# Tuning a minibinder against an ArsR-type helix-turn-helix protein

The target, an HTH arsR-type domain-containing protein: MGKYDPAIQEIFHALADPTRCAIVAALGQGPCTVSMLAEPFQMALPSLMKHLAVLERSGVVRSHKQGRIRTCELVPARLEQAEQWLAAQRAVWEARADRMVAFVETLHRQEQAHGRGRR

The starting design, a 92-residue minibinder: MSLASELRELFRRFRIVLKELETGSGDPDDAKEVFRKILREFREVLSRYGDSGNEEFRELAEDLIDEMYFLFSPALLLFALRRRRRRRERRR

This is the structural model for those sequences.
């Protein structure tokens, strides 16, 4: 159950929410102010700030404050880390799935050999 | 239907779901529903063959289920980004 390393787990925990995924998608088009993010989601500002805090803690998003304006942007390297990890996990799953099918096919072939050889 | 055929079909459907998420295509809510159905069917297969007493089969199957969760959930979470970044030409 604890197969994720802590850094990867934190990234995916931050992304484990449809709203936070939408925020990340919006920031994929470029930096946005908090005000610009709040408008399309039609959510209360405290709720948006809570989501942004989770994203910032994970390193997926960073922000800069200049006066009263806070601008958020993606951290591409953090997302690349998560994508590389996922590609590695896919390779592991593919190998195990192939081994399981091969294992079952070997058992099935052995059963058929007993019946087939005496026809 | 043979056990190998049932497993191949389940794994084929899972590969399709992952591919759709990786290319940024499809509907993520539909993908969740398909994933739940795949897992339910996989557990049903395990229940039928678990009474056979083959411990190696059971262990392999549980490892695969764990890995399917570790693949699907993150893939779903990265869906929007993969949709955008994978469509851009490599002169960025």

The site is mostly helical. The binder's first and third helices lie against the target's Trp93, Ala97, Met100, Val101 and Val104, a hydrophobic strip edged by the charged Arg90, Glu94, Arg96 and Glu105. The third helix continues to a second target patch around Phe12, Cys21, Trp85 and Leu86.

All structures and outcomes here are computed predictions, not lab measurements. A script chooses the mutations, and each variant is compared with the baseline, the best design so far. Mutated positions always belong to the binder.

## 1. Up, down or flat: binding after Leu60→Glu and Leu77→Phe?

Result: Flat, by prediction. On the third helix, position 60 trades contact with the target's Phe103 for a salt bridge to its Arg96. Phe77 keeps the target's Ala16 and Cys21 but exchanges Phe12 for Leu15. Gains and losses may cancel, and the baseline stands.

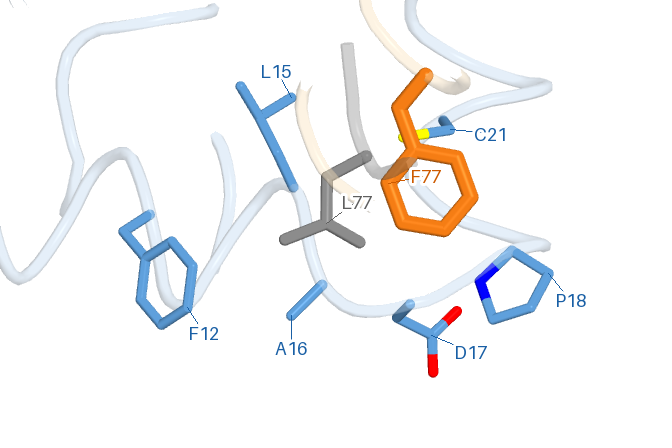
Leu77→Phe near the target's Phe12, Leu15, Ala16 and Cys21, with the old side chain gray, the new one orange and target residues blue. The close-ups each come from a single predicted structure, whose polar contacts are dashed; the text follows the consensus of the predictions, so the two can differ.

## 2. Is the Lys19→Val, Glu22→Gln variant a downgrade?

Result: No, it is predicted to be a lateral move. On the first helix, Lys19 only grazes the target's Arg90, and valine finds no lasting partner. Gln22 replaces a salt bridge to that arginine with a hydrogen bond, suggesting the charge pair is dispensable. Neither is kept.

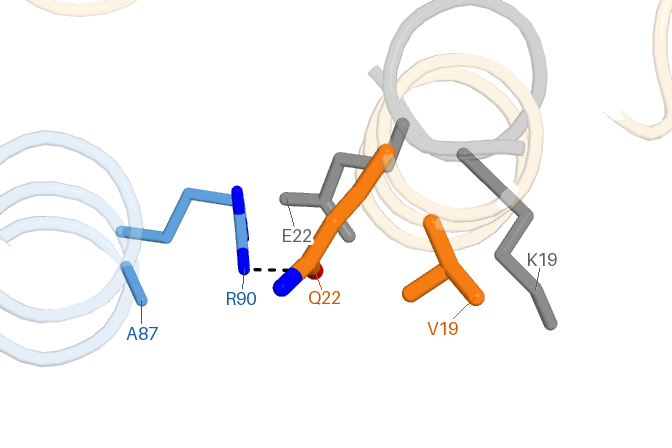
Glu22→Gln and Lys19→Val near the target's Ala87 and Arg90.

## 3. Does Asn54→Ser improve the fit to the target?

Result: No, modelled binding is unchanged. This loop asparagine brushes the target's Phe103 and Leu107, while serine brushes only Phe103. So peripheral a contact probably contributes little, and Asn54 stays.

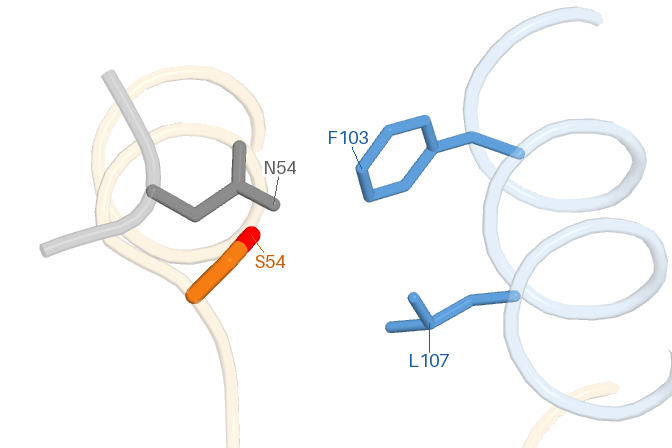
Asn54→Ser beside the target's Phe103 and Leu107.

## 4. Keep, cut or indifferent: Arg82→Tyr?

Result: Indifferent; expected binding is flat. Arg82, late in the third helix, skims the target's Glu83 and Leu86. Tyrosine rests more fully against Glu83, but the binder's Leu18 loses the target's Arg90. The baseline holds.

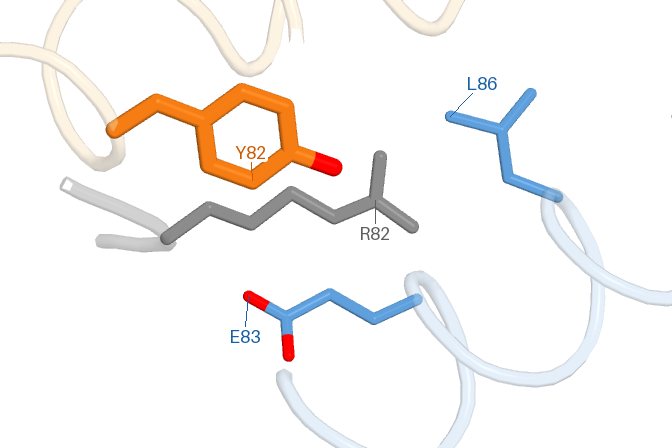
Arg82→Tyr beside the target's Glu83 and Leu86.

## 5. Will the target be held less tightly after Ala75→Ser and Arg84→Ala?

Result: No, more tightly, according to the prediction. Position 75 just reaches the target's Leu86 either way. Arg84 has no stable partner, whereas alanine lightly touches the target's Val24, Gly28 and Leu74, and the binder's Arg85 now meets the target's Leu79.

Removing a long, charged side chain may let this end of the third helix settle closer, though neither mutation is tested alone. Both enter the baseline.

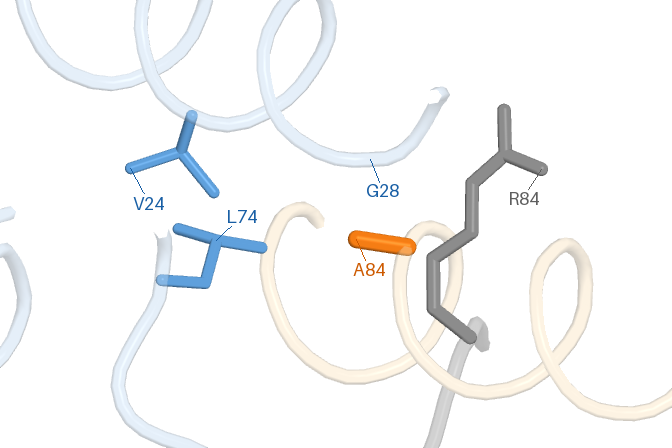
Arg84→Ala near the target's Val24, Gly28 and Leu74, with the old binder superimposed on the new pose.

## 6. Which way does binding go with Leu18→Tyr and Leu64→Tyr?

Result: Down, in the model. On the first helix, Tyr18 adds the target's Trp93 to an existing contact with Arg90. Leu64, on the third, nestles among the target's Trp93, Arg96, Ala97 and Met100; tyrosine there loses Arg96.

The binder's Phe11 and Arg15 also lose the target's Trp93, so the added rings may be displacing their neighbours. Both are dropped.

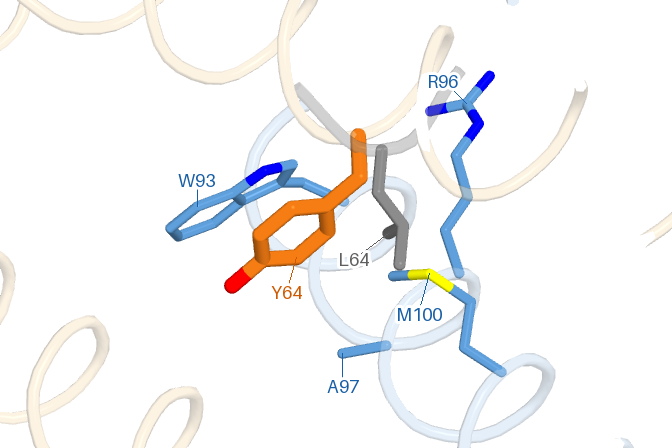
Leu64→Tyr among the target's Trp93, Arg96, Ala97 and Met100.

## 7. Should Arg15→Tyr with Met68→Leu count as a step down?

Result: Yes, a predicted downgrade. Arg15, on the first helix, lies against the target's Trp93 and forms a salt bridge with Glu94, though it sits near the like-charged Arg90. Tyrosine only grazes Arg90 and Glu94. Position 68 touches the target's Trp93 before and after, although branched leucine may fit less comfortably than flexible methionine. The contacts cannot assign the blame, and both are discarded.

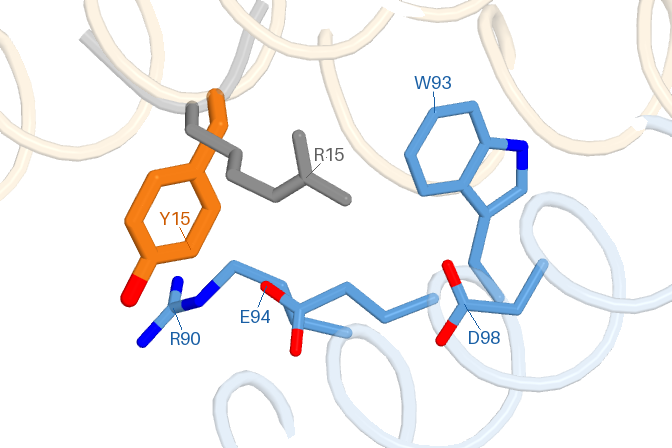
Arg15→Tyr near the target's Arg90, Trp93, Glu94 and Asp98.

## 8. Do Glu56→Phe and Ala84→Gln make the surfaces more complementary?

Result: No, computed binding stays level. Early in the third helix, Phe56 meets the target's Phe103 as glutamate does, while the binder's Leu60 loses that contact. Gln84 swaps alanine's faint contacts for the target's Gln29. Pairing two aromatic rings brings no evident gain, and the baseline remains.

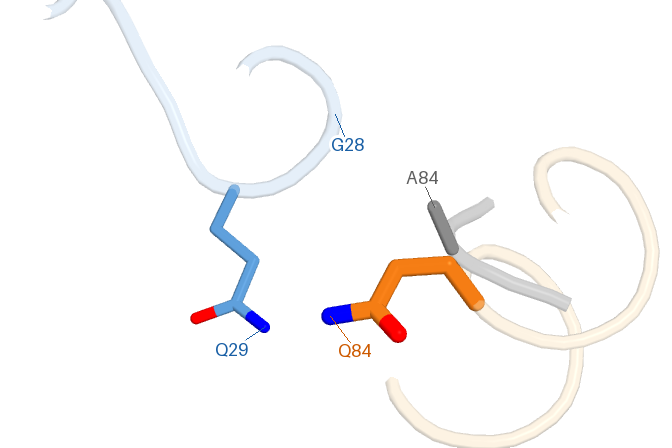
Ala84→Gln beside the target's Gly28 and Gln29, with the old binder superimposed on the new pose.

## 9. What is the call on Arg15→His?

Result: Indifferent; predicted binding is flat. Histidine gives up the target's Trp93 and the Glu94 salt bridge, retaining only glancing contact with Arg90 and Glu94. Tyrosine does much the same in variant 7, so those lost contacts alone probably do not explain that decline. Arg15 stays.

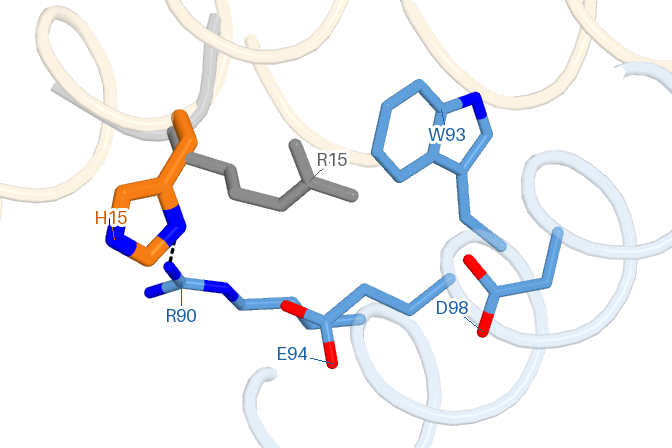
Arg15→His near the target's Arg90, Trp93, Glu94 and Asp98.

## 10. Do Glu67→Asp and Phe70→Thr loosen the grip?

Result: No, the modelled grip tightens. Midway along the third helix, Asp67 preserves the salt bridge to the target's Arg96 and adds contact with Trp93. Thr70 keeps the target's Trp85 and Gln89, exchanging Tyr4 for Lys3.

Both side chains are smaller, which may let the helix seat better, but their contributions cannot be separated. Both join the baseline.

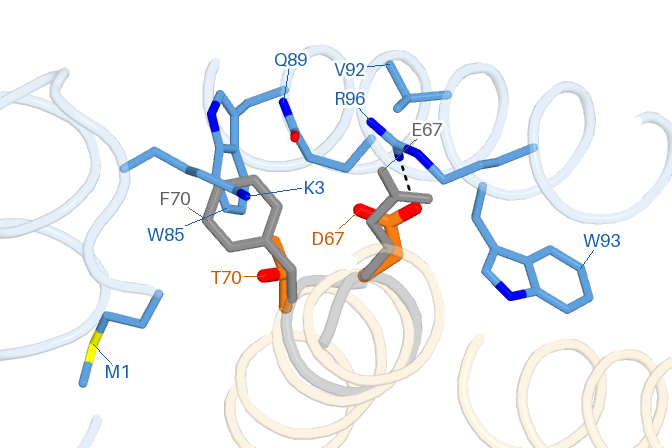
Phe70→Thr and Glu67→Asp near the target's Lys3, Trp85, Gln89, Trp93 and Arg96.

## 11. Up, down or flat after Glu56→Lys and Asp63→Tyr?

Result: Flat, as computed. Position 56 still touches the target's Phe103 despite the charge reversal. Tyr63 leans on the target's Arg96 without aspartate's salt bridge, and the binder's Thr70 gains a hydrogen bond to the target's Lys3. Neither acid appears essential, but the baseline is unchanged.

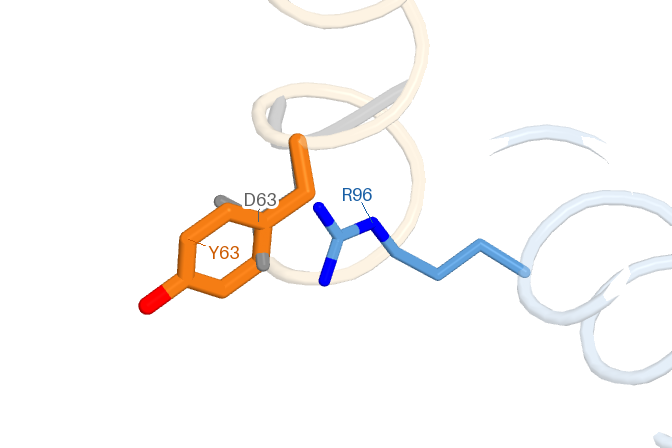
Asp63→Tyr beside the target's Arg96.

## 12. Is the Leu46→Ile, Leu64→Trp variant a downgrade?

Result: Yes, predicted binding weakens. On the second helix, position 46 loses its marginal contact with the target's Met100. Trp64 keeps the target's Arg96, Ala97 and Met100 and adds Trp93, so lost contacts there are not the explanation. As in variant 6, a large ring may crowd a space that suits leucine. Neither is kept.

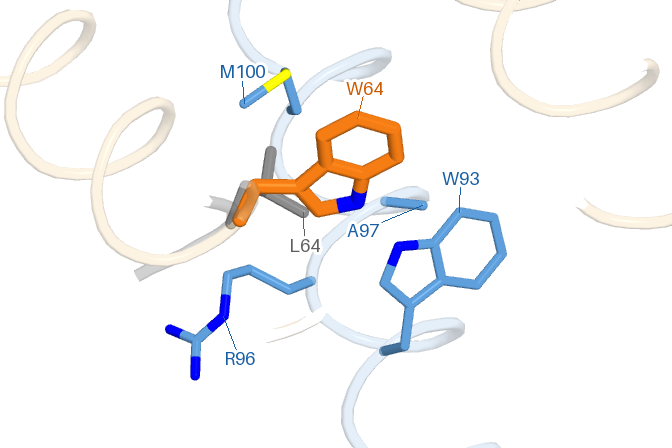
Leu64→Trp among the target's Trp93, Arg96, Ala97 and Met100.

## 13. Do Arg15→Gln and Pro74→Leu improve the interface?

Result: No, expected binding is about the same. Gln15 stays on the target's Trp93 and turns the Glu94 salt bridge into a hydrogen bond. Leucine at binder position 74 meets the same target residues as proline: Phe12, Trp85 and Leu86. Either nonpolar side chain seems to serve, and the baseline carries on.

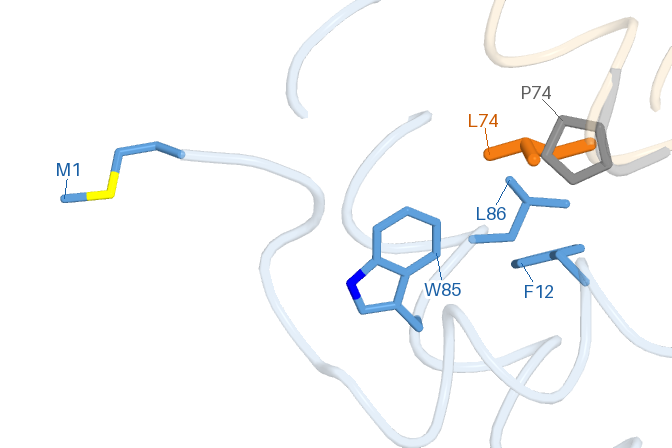
Pro74→Leu near the target's Phe12, Trp85 and Leu86.

## 14. Keep, cut or indifferent: Asp67→Ser with Leu81→Pro?

Result: Indifferent; modelled binding holds steady. Ser67 keeps the target's Trp93 and hydrogen-bonds to Arg96 in place of a salt bridge. Pro81 leaves the target's Val24, Leu74 and Leu79 for Cys21. Proline usually disrupts a helix, and the contacts do not show why it is tolerated here. Neither is adopted.

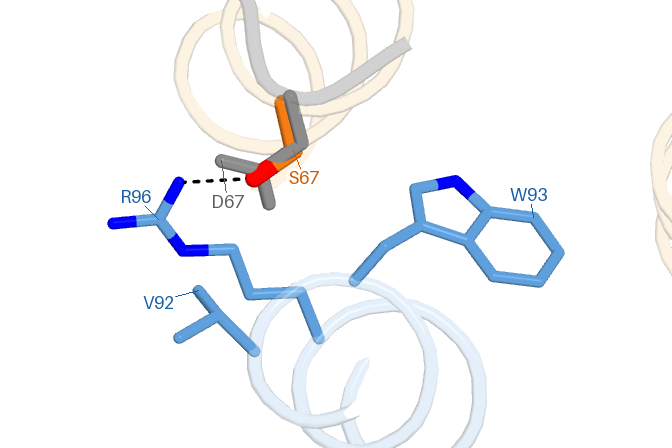
Asp67→Ser near the target's Val92, Trp93 and Arg96.

## 15. Will binding be looser after Arg15→Val and Leu78→Glu?

Result: Yes, looser by prediction. Val15 retains the target's Trp93 but not Glu94. On the third helix, Glu78 abandons the target's Phe12 for a salt bridge to Arg90.

Since histidine at 15 loses Glu94 without penalty, putting a charge into the hydrophobic patch is the likelier cost, though valine's poor helix propensity could contribute. Both are rejected.

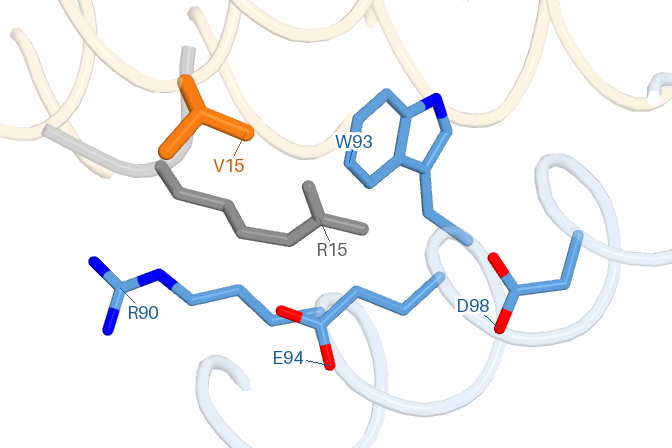
Arg15→Val near the target's Arg90, Trp93, Glu94 and Asp98.

## 16. Where does binding go after Leu64→Tyr and Ala84→Trp?

Result: Sharply down, in the prediction. Tyr64 keeps leucine's partners and hydrogen-bonds to the backbone of the target's Arg96, while the binder's Asp63 loses its salt bridge to that residue. Position 84 moves from the target's Ala25 to Gly28 and Leu74.

An aromatic at 64 again accompanies a decline, and a bulky tryptophan at 84 may compound the crowding. Both are dropped.

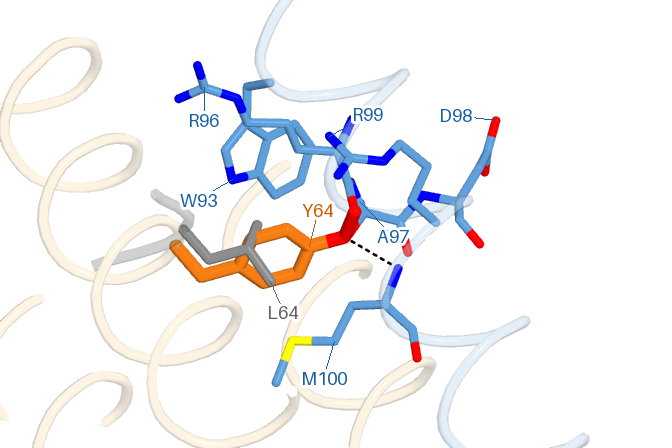
Leu64→Tyr near the target's Trp93, Arg96, Ala97 and Met100.

## 17. Is Leu77→Ile a step down from the baseline?

Result: No, a predicted upgrade. Both isomers contact the target's Phe12, Leu15 and Ala16. Farther along the helix, however, the binder's Leu81 gains the target's Leu15 and Cys21, and Ala84 also reaches Cys21.

Isoleucine branches closer to the backbone, which may seat this stretch more snugly on the hydrophobic patch. This lone mutation earns the credit and enters the baseline.

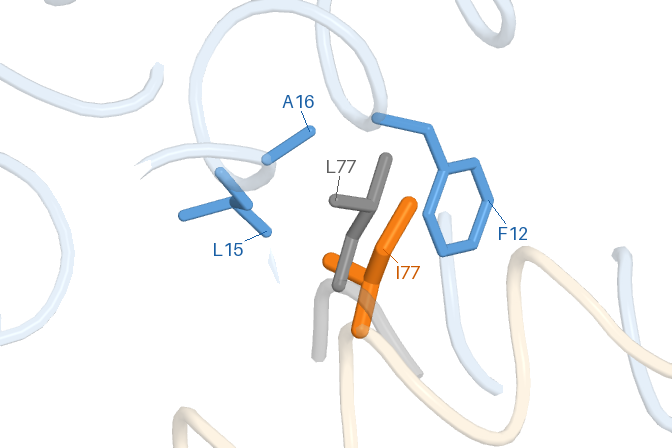
Leu77→Ile against the target's Phe12, Leu15 and Ala16.

## 18. Do Phe11→Lys and Phe57→Asn improve complementarity?

Result: No, computed binding worsens. On the first helix, Lys11 gains salt bridges to the target's Glu94 and Asp98 but loses Val101. On the third, Asn57 keeps the target's Phe103 but loses Met100 and Val104. The new charge pairs apparently cannot repay the lost hydrophobic cover, and both phenylalanines stay.

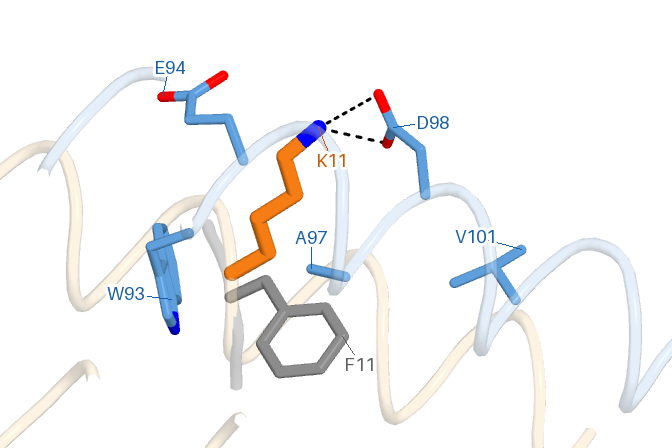
Phe11→Lys near the target's Trp93, Glu94, Ala97, Asp98 and Val101.

## The best design

Variant 17 is the overall best, carrying Glu67→Asp, Phe70→Thr, Ala75→Ser, Leu77→Ile and Arg84→Ala. It is predicted to bind far better than the starting design, with a confidently modelled interface.

Its sequence: MSLASELRELFRRFRIVLKELETGSGDPDDAKEVFRKILREFREVLSRYGDSGNEEFRELAEDLIDDMYTLFSPSLILFALRRARRRRERRR

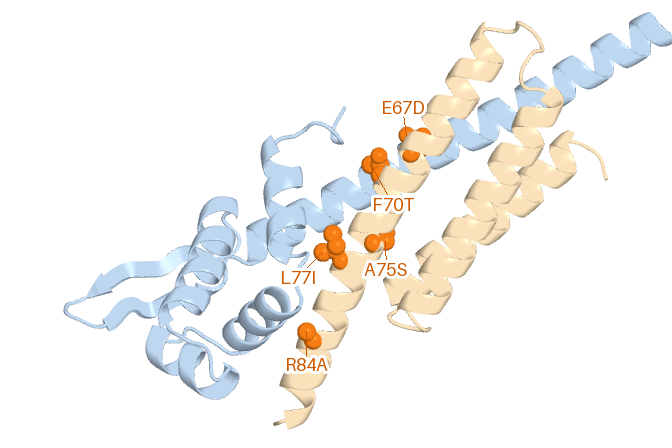
The final complex, with the target pale blue, the binder pale orange and side chains that differ from the start shown as orange spheres.

## What this target wants

The predictions favor hydrophobic cover on two patches. The binder's Leu7, Phe11, Phe14, Phe57, Leu64, Met68 and Leu71 cover the target strip from Trp93 to Val104. Its Pro74, Ile77, Leu78 and Leu81 cover the patch around the target's Phe12, Leu15 and Cys21, with isoleucine preferred over leucine at 77.

They also favor compact side chains along the third helix: Asp67 with Thr70, and Ser75 with Ala84, each supported as a pair. Binder positions 15, 22, 63 and 67 suit polar residues facing the target's Glu94, Arg90 and Arg96, but none of their salt bridges appears indispensable.

The predictions argue against aromatic rings at binder position 64, especially alongside tryptophan at 84, and against polar or charged replacements at 11, 57 and 78. Those warnings all come from paired mutations, but they point the same way: preserve a close hydrophobic fit before adding bulk or salt bridges.